Minibinder design against a Nitrososphaerota helix-turn-helix protein

Target, a helix-turn-helix domain-containing protein from Nitrososphaerota (possibly one domain of it): MGMLLPSEVESKALLPALRAVIVNLLVKKYELPQRRVAEALGITQPAVSNYLRMVRGKMRFLSENNVVQEVAEEIAKAIVEGEKEERIRGMLQAALVRLRRERVLCIAHKTLEPVLDVDSCHICD

Starting design, a 66-residue minibinder: NNLSWREKGEIARGLFQEYRRTGSERDRRIFRRFARRLEREMERAELSPEEHKILFAVEIYLEIAA

Structure prediction before any mutation:
């Protein structure tokens, strides 16, 4: 069986989804120019455009998750309020911890490996 | 043809799992060819919430097997 580790799911799905929602909020809700979003997140402008497409496409499933939206909003608001980069990085790390604790990582993992019984499995906790 | 999105998604997952088991470039290419075709077909379709989960999975498999 080609097993997926929780760390693979986190890095390939959860973190990109979180970043995509943050970018979407900054551009659409907070109306920052894409150049400013790129600066704030330490990414390129093409990456900003790519994250915007992800929200409508491959990350749509996770992007609609309530906990993902909530943590992304907290981070987007902190960016808009001018919090320094180290604080934002800490908030991103804390968001990943919360998403694991709230079993959002397990939801994503189950979608990728449906034979996994996440209700009785605690590998993503 | 007449396979559902769910059935195609299951095929893509099976091919992905075989690639993960073997680590072979041949299996990677077989998986990616099928999955990219499925991805493009789904992107042109109107999808239900459940079908978006299938597209999500296919896209993530492609990212892992990039």
């Amino acid at each position: 069986m080609g097993m997926l580790l929780p760390s693979e799911v986190e890095s390939k799905a959860l973190l990109p989804a979180l970043r995509a929602v943050i970018v979407n909020l900054l551009v659409k809700k907070y109306e920052l120019p894409q150049r400013r979003v790129a600066e704030a997140l330490g990414i390129t402008q093409p990456a900003v455009s790519n994250y915007l497409r992800m929200v409508r496409g491959k990350m749509r499933f996770l992007s609609e998750n309530n906990v993902v939206q909530e943590v992304a909003e907290e981070i987007a608001k902190a960016i808009v309020e001018g919090e320094k980069e180290e604080r934002i990085r800490g908030m991103l790390q804390a968001a990943l911890v919360r998403l694991r604790r709230e079993r959002v990582l397990c939801i994503a993992h189950k979608t990728l490996e449906p034979v996994l019984d996440v209700d009785s499995c605690h590998i993503c906790d | 043809n007449n396979l559902s999105w769910r059935e195609k998604g299951e095929i893509a997952r099976g091919l992905f799992q075989e690639y993960r088991r073997t680590g072979s470039e041949r299996d990677r290419r077989i998986f990616r060819r099928f999955a990219r075709r499925l991805e493009r077909e789904m992107e042109r379709a109107e999808l239900s919430p459940e079908e978006h989960k299938i597209l999500f999975a296919v896209e993530i498999y492609l990212e892992i097997a990039a």

The site combines nonpolar target residues (L4, A13, F61, L62, L112, P114) with charged ones (E8, K12, K58, R60). The binder lays helix 3 across it, with helix 1 reaching M3, L4, E8 and P114. All structures and outcomes here are computed predictions, not measurements.

1. The first mutation is K to M at position 53, in helix 3, where the lysine rests against the target's F61. In the prediction, it appears to compromise binding severely. The mutant has no reliable pose, so its contacts cannot be read. Methionine keeps a long, flexible chain, which suggests that the missing charge matters.

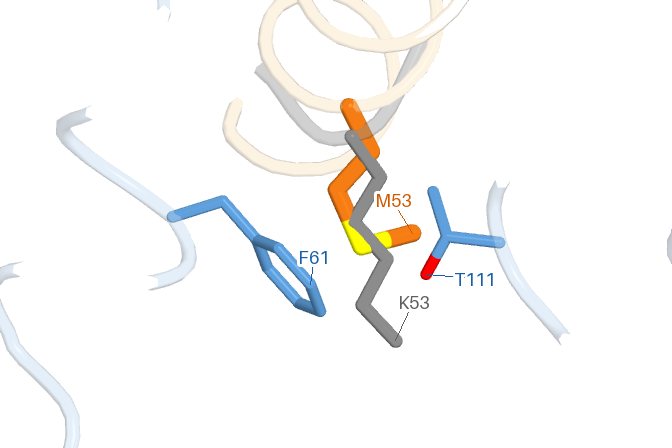
K to M at position 53 near the target's F61 and T111, with the old side chain gray, the new one orange and target residues blue. Each close-up shows one of several predicted models, with close polar atoms joined by dashes; a bond that most other predictions lack is treated as absent in the text.

2. A to P at position 57 replaces a helix 3 alanine that only grazes the target's T111 and L112. The mutant shows greatly reduced predicted binding. It cannot be placed with confidence. Proline lacks a backbone amide hydrogen and probably distorts the main binding helix.

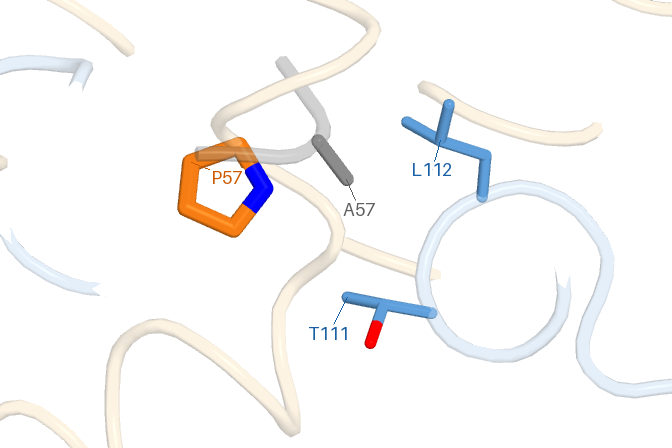
A to P at position 57, laid onto the earlier design's pose, with the target's T111 and L112.

3. Q to E at position 17 alters a helix 1 residue that brushes the target's M1. The computed effect on binding is neutral. The glutamate lies against the target's M3 but gains no salt bridge, which may be why the charge adds nothing. Q17 stays.

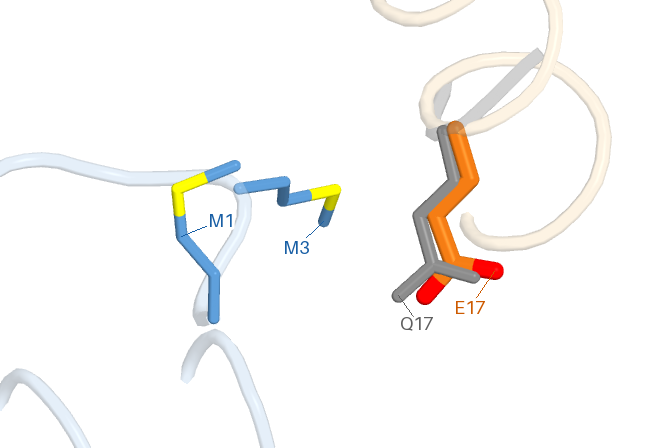
Q to E at position 17, with the target's M1 and M3.

4. K to L at position 53 changes the lysine beside the target's F61. The modelled interaction loses much of its strength against the current lead, still the starting design. No dependable pose emerges. A branched hydrophobic chain seems no better a substitute than a straight one.

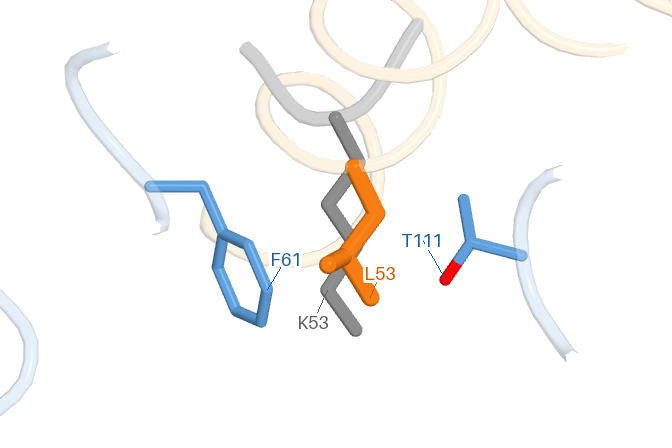
K to L at position 53, with the target's F61 and T111.

5. I to V at position 60 shortens a helix 3 side chain that sits against the target's K12, A13 and L112. The mutation is predicted to boost binding greatly. Valine keeps all these partners, while the binder's L55 now reaches the target's K58, and F56 reaches M59 and A108. Removing a methyl group probably lets the helix seat more closely. This mutant becomes the current lead.

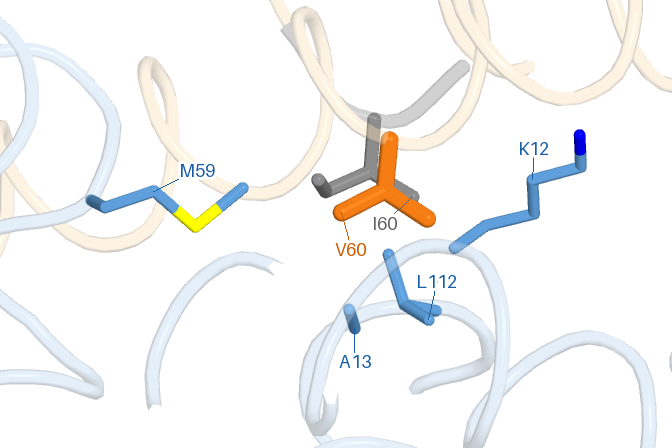
I to V at position 60, with the target's K12, A13, M59 and L112.

6. K to M at position 53 is made on the V60 design, where the lysine touches the target's F61 and T111. The mutant shows sharply reduced predicted binding. Again its placement is uncertain, so the apparent need for lysine holds with either residue at 60.

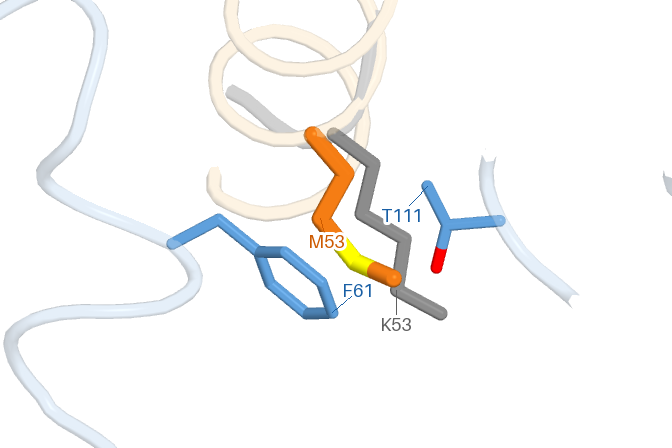
K to M at position 53, laid onto the earlier design's pose, with the target's F61 and T111.

7. E to Q at position 59 neutralizes a helix 3 glutamate that, in the current lead, packs against the target's K58 and forms a salt bridge with it. The computed effect on binding is strongly negative. Glutamine cannot make that bridge, but without a trustworthy pose the cause remains open.

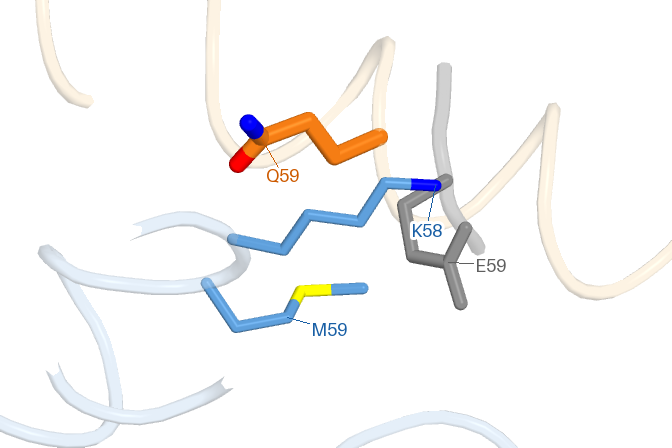
E to Q at position 59, with the target's K58 and M59.

8. E to H at position 59 puts a ring in place of the same partner of the target's K58. The modelled interaction gains strength over the current lead. Histidine lies against the target's K58 and M59, and the binder's E39 now forms a salt bridge with K58. Position 59 therefore need not be acidic; added packing and the relocated bridge may together supply what glutamine does not. This mutant, carrying V60 and H59, becomes the current lead.

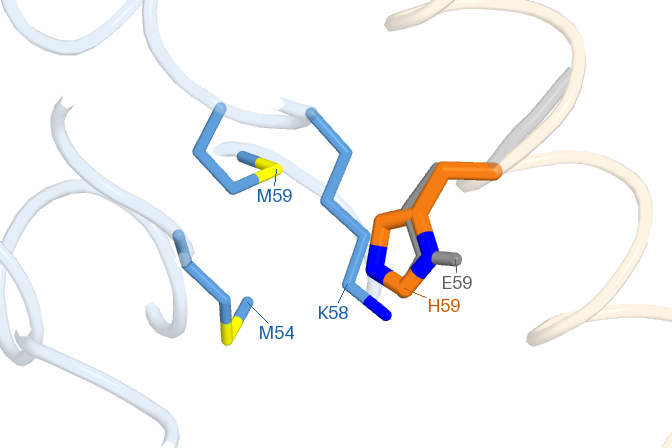
E to H at position 59, with the target's M54, K58 and M59.

9. F to G at position 56 removes the helix 3 ring that contacts the target's A13, M59, F61, L62, T111 and L112. In the model, this appears to compromise binding heavily. Glycine only skims the target's K58 and F61. The binder's K53, H59 and I64 lose their contacts with the target's F61, M59 and L4, respectively, and a new hydrogen bond from H52 to the target's R60 does not compensate. The ring likely anchors the whole helix.

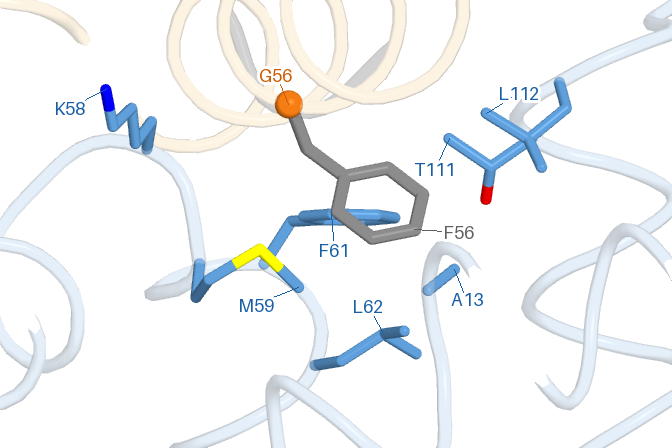
F to G at position 56, with the target's A13, K58, M59, F61, L62, T111 and L112.

10. E to V at position 39 replaces the helix 2 glutamate paired with the target's K58. The mutant shows essentially unchanged predicted binding. Valine hardly reaches K58, and the binder's H59 loses contact with the target's M59. Neither interaction seems essential, which favors histidine's own fit as the explanation for mutant 8. E39 stays.

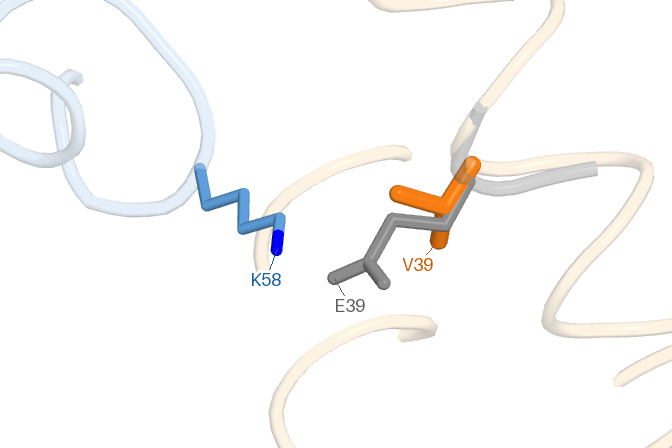
E to V at position 39, with the target's K58.

11. R to L at position 13 changes a helix 1 residue resting on the target's P114. The computed effect on binding is neutral. Leucine makes the same contact, so the proline probably needs only a hydrocarbon surface, which either residue offers. R13 stays.

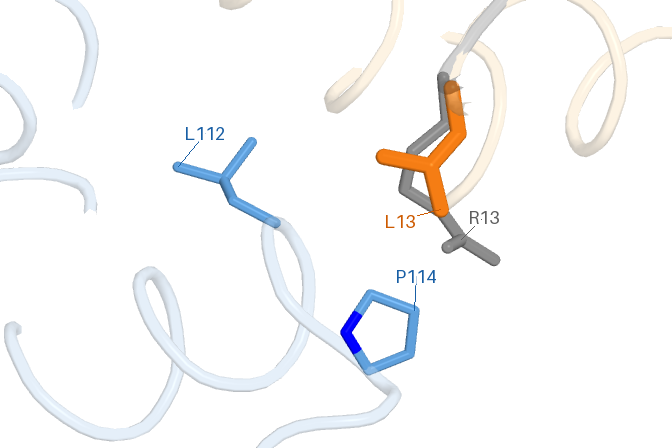
R to L at position 13, with the target's L112 and P114.

12. R to K at position 20 swaps a helix 1 arginine that touches the target's G2, hydrogen-bonds to the M3 backbone and pairs with E8. The modelled interaction keeps about the strength of the current lead. Lysine trades the G2 contact and hydrogen bond for packing against M3, while retaining the E8 salt bridge. The shared positive charge may be enough. R20 stays.

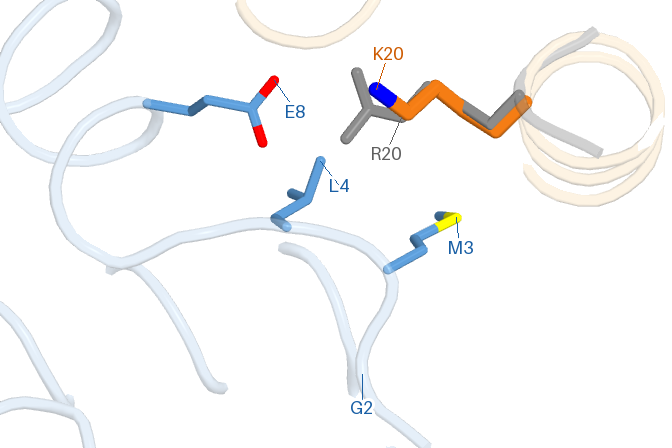
R to K at position 20, with the target's G2, M3, L4 and E8.

13. Y to K at position 61 replaces a helix 3 tyrosine that lies against the target's L112 and hydrogen-bonds to its backbone. The mutation appears neutral for predicted binding. Lysine reproduces both interactions, suggesting that a long side chain ending in a hydrogen-bond donor serves as well as the ring. Y61 stays.

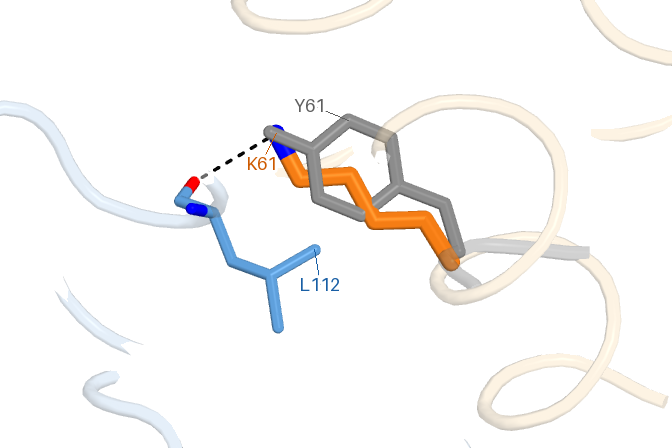
Y to K at position 61, with the target's L112.

14. I to L at position 64 reshapes a helix 3 residue in contact with the target's L4 and K12. The mutant shows much the same predicted binding. Leucine keeps both partners and adds the target's E8, while the binder's H59 loses the target's M59. Either branching pattern seems to fit here. I64 stays.

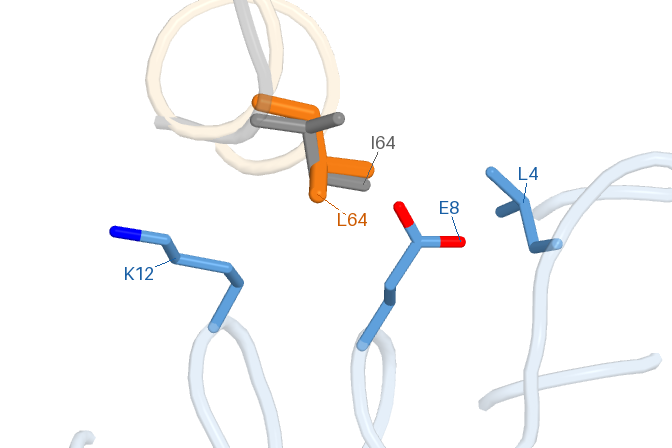
I to L at position 64, with the target's L4, E8 and K12.

15. E to Y at position 39 puts an aromatic residue in place of the glutamate paired with the target's K58. The computed effect on binding is negative, and the mutation is dropped. Tyrosine packs against K58 without a salt bridge, and the binder's H59 loses the target's M59. Valine gives up the same interactions without penalty, so the ring's bulk is the likelier cause.

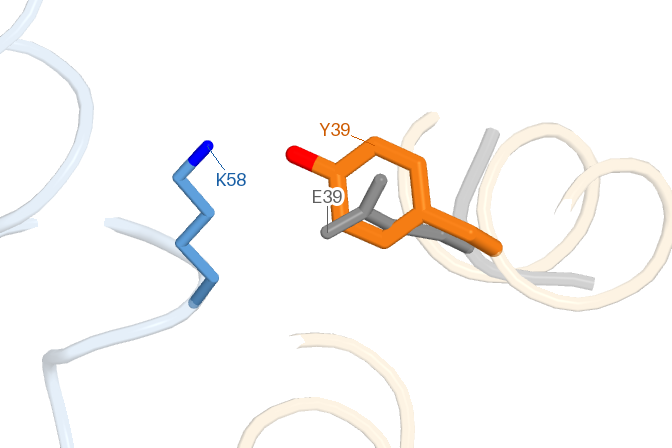
E to Y at position 39, with the target's K58.

16. E to D at position 39 shortens that same acidic partner of the target's K58. The modelled interaction roughly matches the current lead in strength. Aspartate preserves the salt bridge, and the binder's E43 also comes against K58. The flexible lysine can presumably meet either acid. E39 stays.

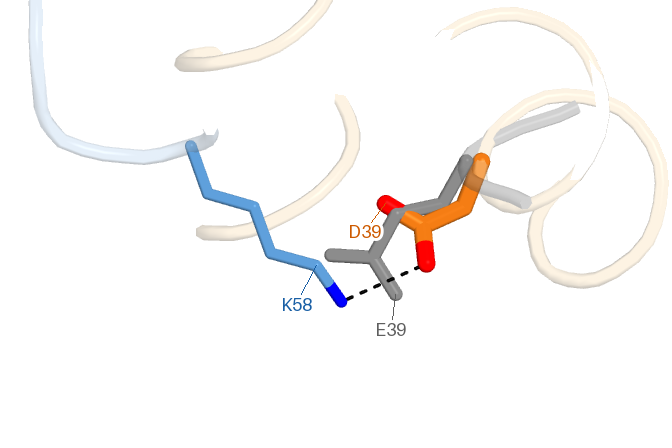
E to D at position 39, with the target's K58.

17. E to S at position 63 trims a helix 3 glutamate that lies against the target's K12. In the prediction, this appears to be neutral for binding. Serine still touches K12, and the glutamate has no salt bridge to lose, so its charge probably contributes little. E63 stays.

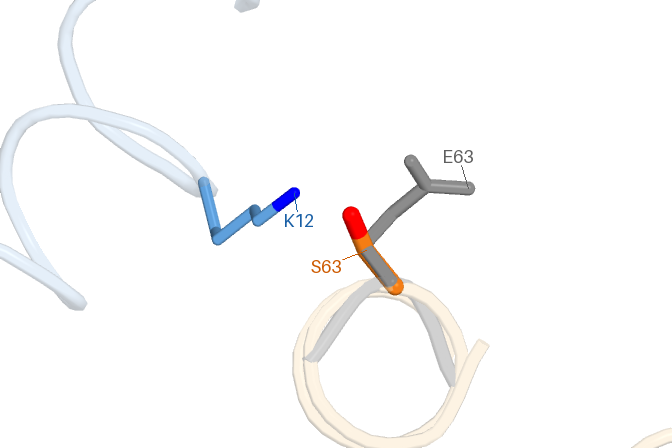
E to S at position 63, with the target's K12.

The best design overall is mutant 8, which carries I to V at position 60 and E to H at position 59. It has a confidently modelled interface and is predicted to bind far better than the starting design.

Final sequence: NNLSWREKGEIARGLFQEYRRTGSERDRRIFRRFARRLEREMERAELSPEEHKILFAVHVYLEIAA

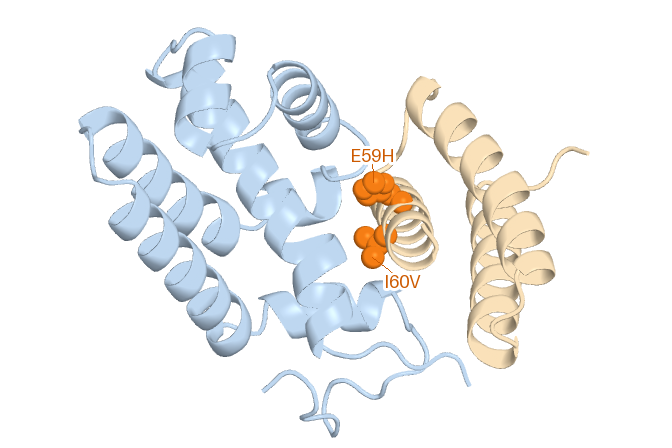
The whole final complex, with the target pale blue, the binder pale orange and the side chains that differ from the start as orange spheres.

The predictions favor a binder whose interface is carried by an unbroken helix 3. They favor a large hydrophobic anchor, F56, among the target's A13, M59, F61, L62, T111 and L112, with a compact valine at 60 against K12, A13 and L112. Lysine is preferred at 53, beside the target's F61, and histidine at 59, beside its K58 and M59.

The surrounding binder positions are more forgiving, though none of the substitutions there improves predicted binding. Position 20 takes either R or K opposite the target's E8, 61 takes a long hydrogen-bond donor, and 64 takes I or L. Positions 13, 17 and 63 tolerate a change of charge, and 39 accepts an acid or valine. The predictions argue against methionine or leucine at 53, glycine at 56, proline at 57, glutamine at 59 and, less strongly, tyrosine at 39.